Engineer: The target is a bacterial DUF6547 family protein.

Target sequence: MKNLDQYKMFIDDLVKLRPCVLSAWVQKDGWPKLPQDEQINQFLDVLTSEQKMVLSQMLQQARDGGIHDTLVYLNERITLDDLRIVVQGSELPVEPFDTELHYDWVCRTEGDEWPDNK

Starting minibinder: MKVSLEELIKLSEILKFYPKELREKFAKENKEFKKKYKNASREEKRKKKVEFLKEFIEKYFNV

In silico complex, binder last:
Amino acid sequence: MKNLDQYKMFIDDLVKLRPCVLSAWVQKDGWPKLPQDEQINQFLDVLTSEQKMVLSQMLQQARDGGIHDTLVYLNERITLDDLRIVVQGSELPVEPFDTELHYDWVCRTEGDEWPDNK
Amino acid sequence: MKVSLEELIKLSEILKFYPKELREKFAKENKEFKKKYKNASREEKRKKKVEFLKEFIEKYFNV
Repeated sequence: MKNLDQYKMFIDDLVKLRPCVLSAWVQKDGWPKLPQDEQINQFLDVLTSEQKMVLSQMLQQARDGGIHDTLVYLNERITLDDLRIVVQGSELPVEPFDTELHYDWVCRTEGDEWPDNK
Repeated sequence: MKVSLEELIKLSEILKFYPKELREKFAKENKEFKKKYKNASREEKRKKKVEFLKEFIEKYFNV
């Protein structure tokens, strides 16, 4: 039970990491006013509020894809190459619900309950 | 990293963007896939997983 709670927290912490700084920058004041970002800020200046909302959604989707694909990588290494994640001296359970890391993460991003709460 | 792992990751990302109902269907079929290849070598598991993902994605290509 302690190790299962650590697994749940690991996944849910990654759900909490979803909010995308770049999406917020698009919706507010853009990128920092630095020379290397001038082209980006010039692009943002010509967008409507609706276009900025769509761009923010696209940036969030890209961030979610990166988190997802990292979890796919970790799941492969854990199940085939014996990679183990150790938290406070205890190994995180391997597929404790017989589902993959990235599947569990997506379910949690969508508000689904953990299978053992049913 | 072998080409098959990179391909696995790309196919899995594509599947992430499928409707929730199809992702749930994949998860159920994946449990049967894991049983079928439980005792296979590491290389065979990865090769067969990529084939499984391709077949699933192609089957529901028009979703």

Analyst: Every structure and effect here comes from a computed prediction and has no experimental confirmation.

Engineer: In the first trial, might the binder variant with E13K, N30H and R46N be expected to bind the target more poorly?

Analyst: Yes, poorer binding is expected. Originally, binder E13 sits against the like-charged target D69, N30 hydrogen-bonds to target E100, and R46 forms a salt bridge with target E76. The variant cannot be placed reliably, so its contacts are unknown. Losing the latter two interactions may outweigh any relief of repulsion. The starting design remains the running best.

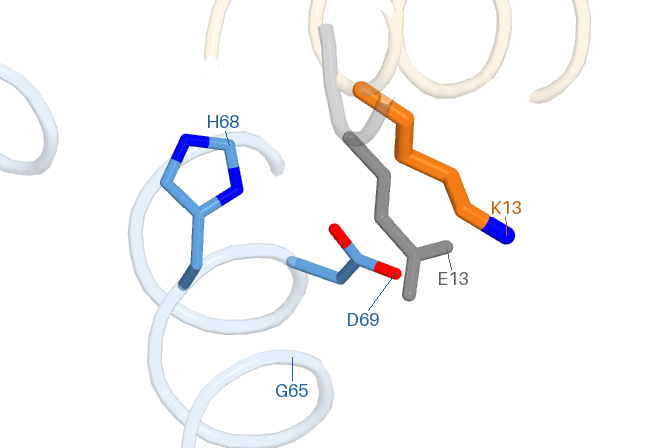
E13K near target G65, H68 and D69, with the old side chain gray, the new one orange and target residues blue. In every panel, a dashed line is a polar contact in that particular model; only those that persist from model to model count as bonds in the text.

Engineer: Could I9A, N30L, R46K and K49E give the binder a tighter hold?

Analyst: No, a much looser hold is predicted, again without a trustworthy pose. In the binder's first helix, I9 lies against target D69, V72 and Y73, and alanine offers far less surface. Leucine cannot reproduce binder N30's hydrogen bond to target E100, while K49E turns that acid's salt-bridge partner negative. Any of these could contribute.

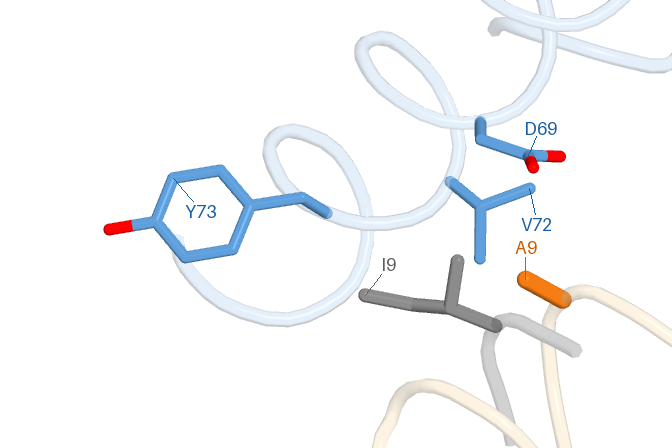
I9A beside target D69, V72 and Y73.

Engineer: Do K2E, L8I, K16L and R42K strengthen the binder's hold?

Analyst: Yes, predicted binding is far stronger. Binder position 2, previously without a stable contact, now pairs with target R77, although it also approaches the like-charged D81. Binder L16 keeps target H68 from the lysine's contacts with D64, H68 and V106, and may suit that partly nonpolar patch better. Binder I8 still touches target E76, and K42 still reaches target L80 and D81. Credit cannot be divided, and all four replacements enter the running best.

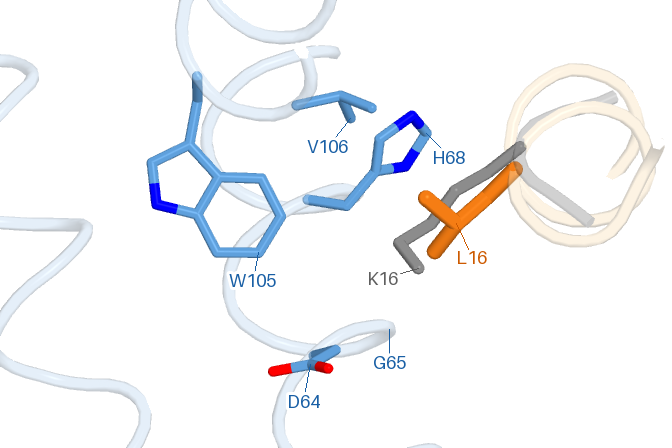
K16L among target D64, G65, H68, W105 and V106.

Engineer: Might E2D, K31A and K49Q be expected to weaken binding?

Analyst: Yes, it should be weaker. The shorter binder D2 no longer bridges to target R77, A31 gives up the contact with target D98, and neutral Q49 loses the salt bridge to target E100. Binder K34 picks up that acid, apparently without making up the difference.

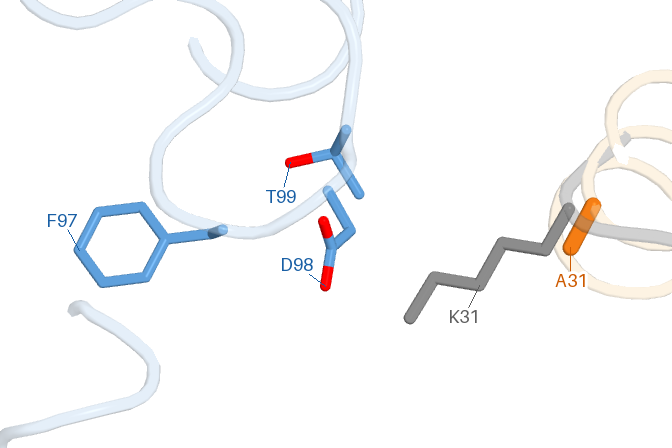
K31A near target F97, D98 and T99.

Engineer: Could S4D, Y18M and F52L tighten the hold?

Analyst: Yes, a tighter hold is predicted. These binder positions lie in the first helix, the following loop and the third helix, and none touches the target consistently before or after. Contacts do not explain the gain, though an effect on the binder's own fold is possible. All three join the running best.

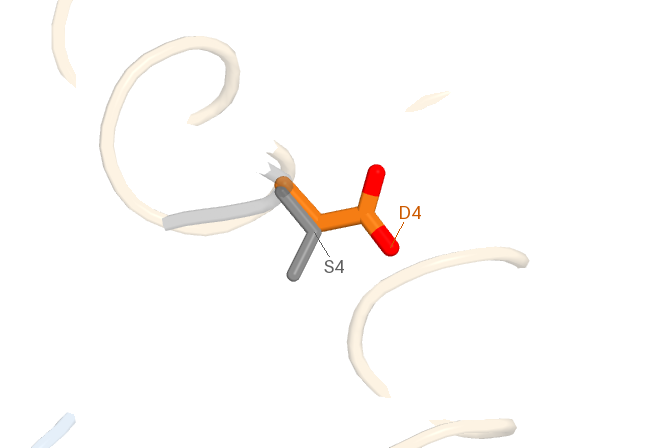
S4D, with no target residue close enough to draw.

Engineer: Do K31H, K42H and R46T strengthen binding?

Analyst: No, modelled binding gets weaker. Binder H31 keeps the contact with target D98. In the third helix, however, H42 retains target L80 but loses the salt bridge to D81, and T46 only grazes target L80, where arginine also bridged to E76 and D81. These acids probably favor long, positive partners over threonine or a mostly neutral histidine.

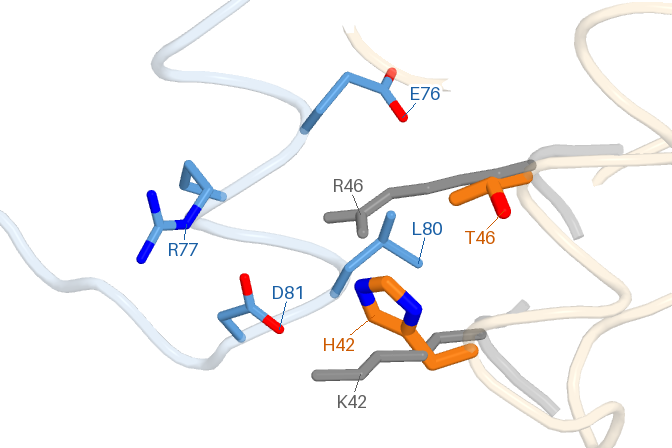
R46T and K42H facing target E76, R77, L80 and D81.

Engineer: Might the variant with E2K, L16Y and K42R be expected to bind more poorly?

Analyst: Yes, poorer binding is expected. Reversing binder E2's charge removes its pairing with target R77, while R42 makes the same contacts as lysine. In the running best, binder L16 touches target H68 and V106, and tyrosine adds D64, G65 and W105. That broader contact does not bring a net gain in this combination.

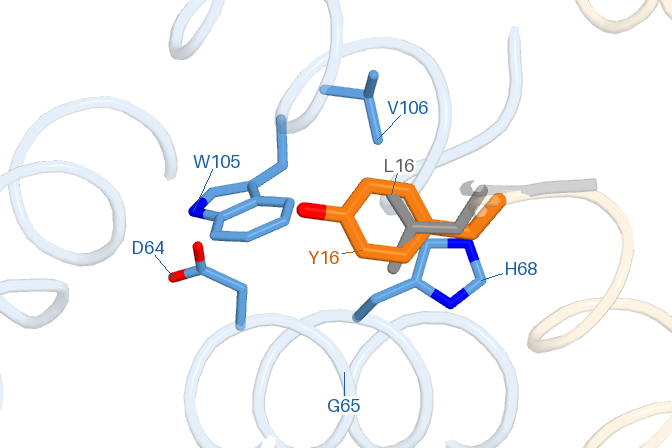
L16Y among target D64, G65, H68, W105 and V106.

Engineer: Could S12T, R23H, K31R and K49Y give a tighter hold?

Analyst: No, the predicted hold is far looser. Binder T12 adds target H68 to the existing V72 contact. But H23 and Y49 merely brush target E110 and E100, where arginine and lysine made salt bridges. Binder H23 also leaves target V106, and R31 leaves target D98. The lost charge pairs are a plausible cause.

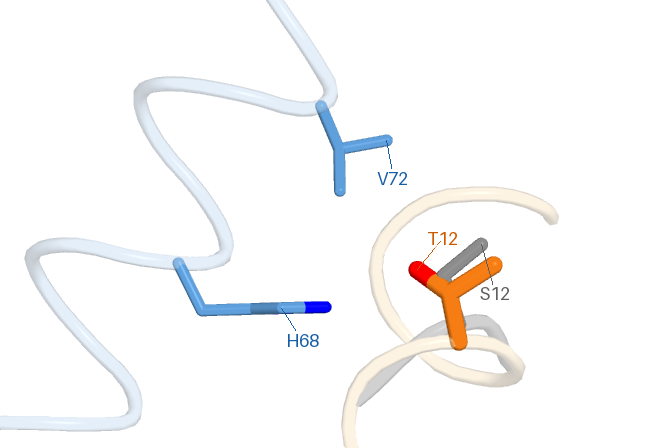
S12T beside target H68 and V72.

Engineer: Do L16D, E24D and K34M strengthen the binder's hold?

Analyst: No, computed binding gets much weaker. Binder D16 keeps target H68 but loses V106, and puts a negative charge near target D64. Uncharged M34 gives up the salt bridge to target E95. Both changes may outweigh binder position 24 trading its like-charge approach to target D112 for a hydrogen bond to Y103.

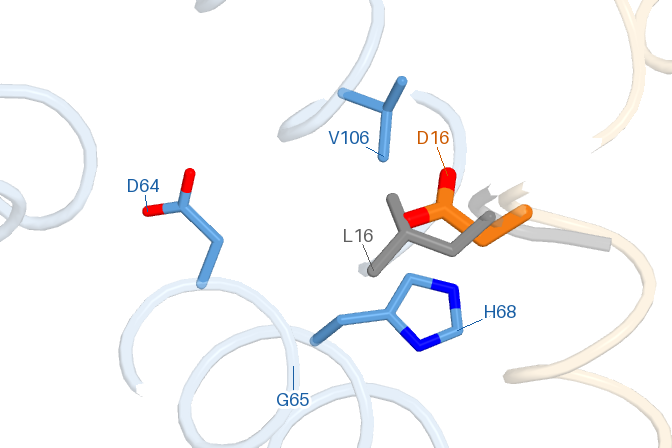
L16D near target D64, G65, H68 and V106.

Engineer: Might E2Q, L5K and R23Q be expected to impair binding?

Analyst: Yes, it should be far poorer. Binder L5 rests on target Y73 and E76, whereas lysine loses both and brings a positive charge close to target R77. Binder Q2 no longer pairs with that arginine. Binder Q23 loses the salt bridge to target E110 and only skims Y103 and V106. Both packing and charge matching appear to suffer.

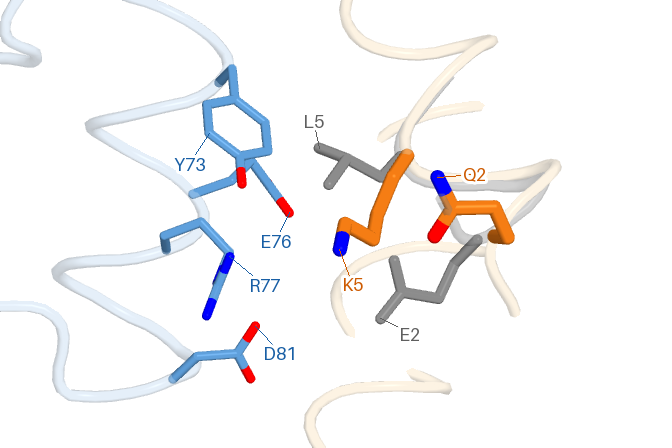
L5K and E2Q near target Y73, E76, R77 and D81.

Engineer: Could I9Q, K20R and N30Q tighten the hold?

Analyst: No, a much looser hold is predicted. Binder R20 preserves the salt bridge to target D112, though not the contact with E110, and Q30 preserves the hydrogen bond to target E100. Binder Q9 keeps target V72 and hydrogen-bonds to the D69 backbone, but loses Y73. That suggests a polar group is a poor substitute for isoleucine's hydrophobic packing.

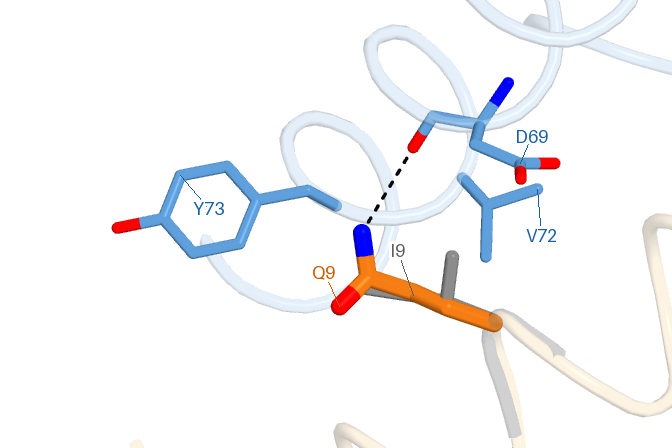
I9Q beside target D69, V72 and Y73.

Engineer: Do I9K, E13K and E24K strengthen binding?

Analyst: No, predicted binding weakens. Binder K13 turns the repulsion with target D69 into a salt bridge, and K24 removes the like-charge approach to target D112 while grazing Y103. Yet K9 loses target Y73, as does binder M1, and binder E2 separates from target R77. Better local charges may not compensate for loosening the start of the binder.

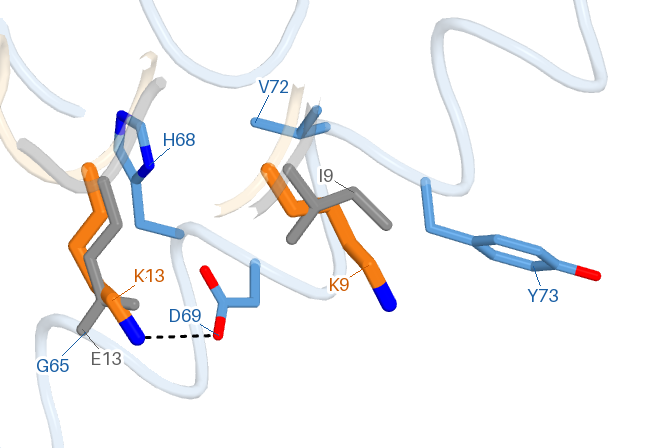
I9K and E13K facing target G65, H68, D69, V72 and Y73.

Engineer: Might the variant with A27S, K28E and F61A be expected to bind more poorly?

Analyst: No, it should bind better. In the second helix, binder S27 sits against target Y103 as alanine did. Binder positions 28 and 61 have no lasting target contact in either form. Binder K34 gains a salt bridge and a backbone hydrogen bond with target D98, which may help, but cannot be traced to one replacement. All three pass into the running best.

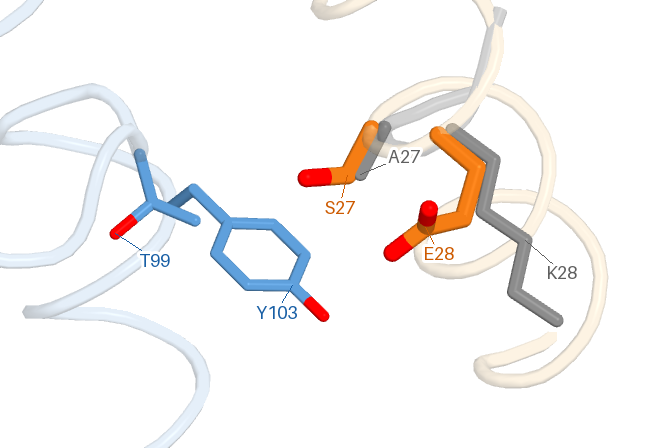
A27S and K28E, with target T99 and Y103.

Engineer: Could E2F, K34R, R46Q and K49R give a tighter hold?

Analyst: No, the modelled hold is far looser. Binder R34 keeps target E95 and the D98 backbone, swapping its D98 salt bridge for one with E100. Binder F2 loses target R77, and Q46 keeps target L80 but drops the bridges to E76 and D81. Despite its charge, R49 loses target E100 and hardly reaches E76, so geometry probably matters too.

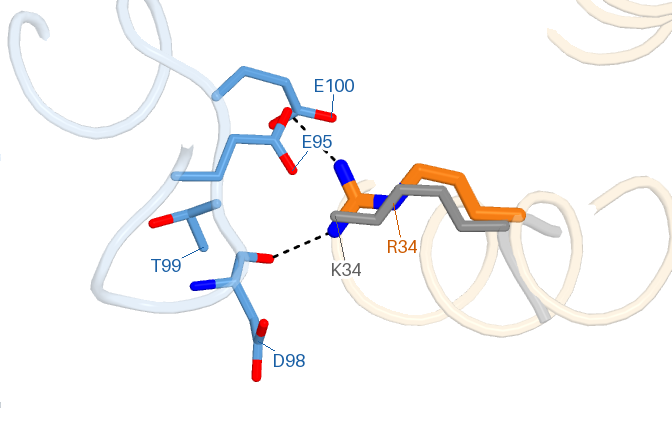
K34R near target E95, D98, T99 and E100.

Engineer: Do E13H, K20H and S27L strengthen the binder's hold?

Analyst: No, weaker binding is predicted. Binder H13 replaces repulsion with a hydrogen bond to target D69, while H20 trades the salt bridge with target D112 for a hydrogen bond to E110. Binder L27 adds target T99 to its Y103 contact, but L16 loses target V106 and K31 loses target D98. The bulkier leucine might be displacing those contacts.

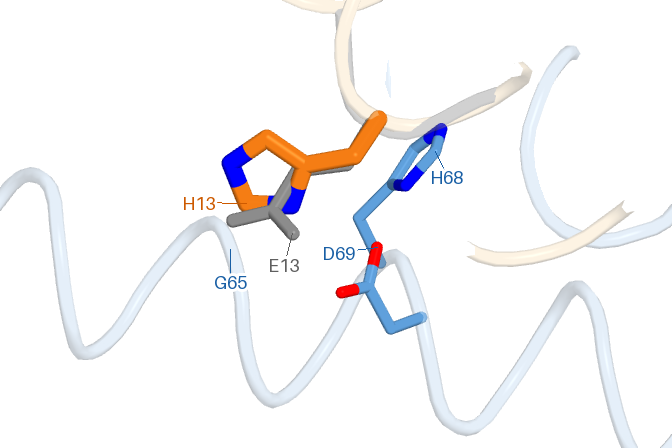
E13H beside target G65, H68 and D69.

Engineer: Might E2S, L16F and K20R be expected to weaken binding?

Analyst: Yes, poorer binding is expected. Binder F16 extends beyond target H68 and V106 to D64, G65 and W105, and R20 bridges to target E110 as well as D112. However, S2 loses target R77. Both aromatic trials at binder position 16 also remove E2, so the rings themselves may not be at fault.

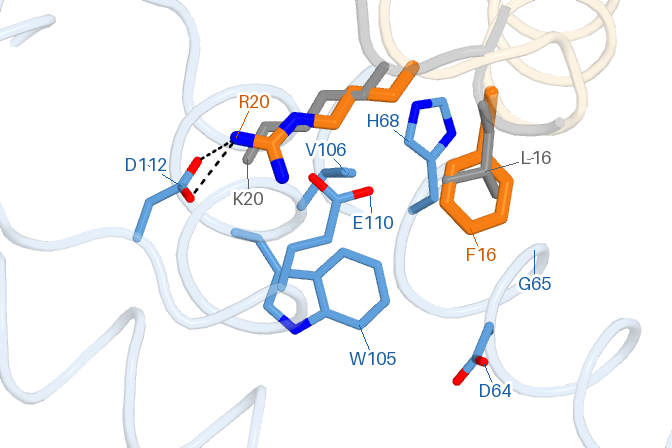
L16F and K20R with target D64, G65, H68, W105, V106, E110 and D112.

Engineer: Could I9N, N30R, K45Q and R46Q tighten the hold?

Analyst: No, a far looser hold is predicted. Binder position 30 goes from faint contact with target E100 to salt bridges with E95 and E100. Against that, N9 loses target Y73, Q45 loses a marginal touch on target L80, and Q46 loses the bridges to target E76 and D81. Binder M1 and E2 also disengage. New charge pairs seemingly cannot offset these losses.

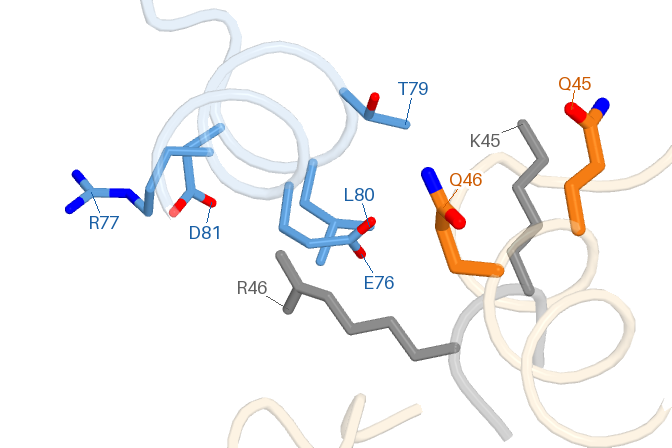
R46Q and K45Q near target E76, R77, T79, L80 and D81.

Engineer: Do I8L, R23N and K31R strengthen binding?

Analyst: No, computed binding gets weaker. Binder L8 still touches target E76, and R31 turns its contact with target D98 into a salt bridge. But the short, neutral N23 contacts target Y103 instead of V106 and E110. Binder L16 also loses target V106, and K20 loses target D112, suggesting that R23 helps seat this region.

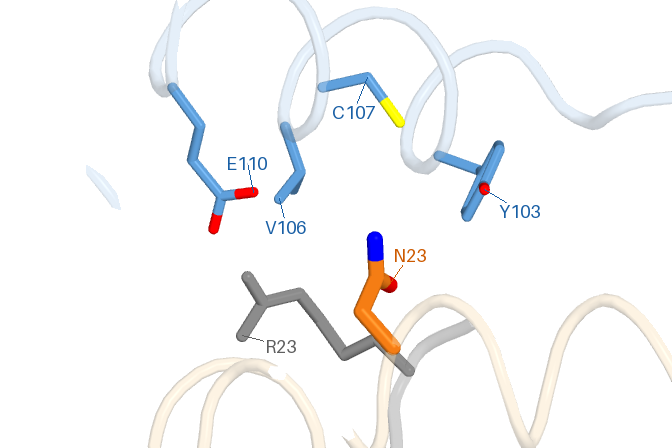
R23N near target Y103, V106, C107 and E110.

Engineer: Which design is best overall, and what does this target want from a binder?

Analyst: The best carries K2E, S4D, L8I, K16L, Y18M, A27S, K28E, R42K, F52L and F61A. It is predicted to bind far better than the start, with a confidently modelled interface.

Final sequence: MEVDLEEIIKLSEILLFMPKELREKFSEENKEFKKKYKNASKEEKRKKKVELLKEFIEKYANV

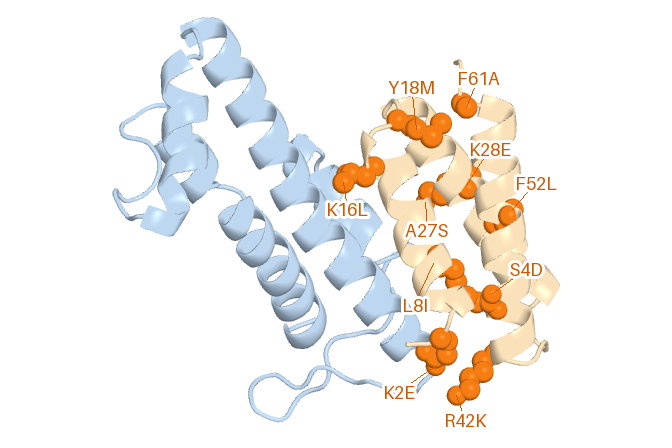
The final complex, with the target pale blue, the binder pale orange and side chains that differ from the start as orange spheres.

Analyst: The predictions favor hydrophobic residues along the binder's first helix: L5 on target Y73 and E76, I9 on target V72 and Y73, and L16 on target H68 and V106. Around these, they favor long positive side chains facing the target's acids. Binder K20 meets target D112, R23 meets E110, K34 meets E95 and D98, K42 meets D81, R46 meets E76 and D81, and K49 meets E100. Binder position 2 appears to need glutamate's charge and length to reach target R77, and a small residue at binder position 27 fits against target Y103.

The predictions argue against charged or polar residues at binder positions 5 and 9, an acid at 16, and short or neutral residues at 23 and 46. Relieving the like charges at binder positions 13 and 24 brings no net gain in the combinations tried. Because every trial combines replacements, these preferences are inferences, but they favor preserving the hydrophobic contacts and established salt bridges over trading them for new contacts.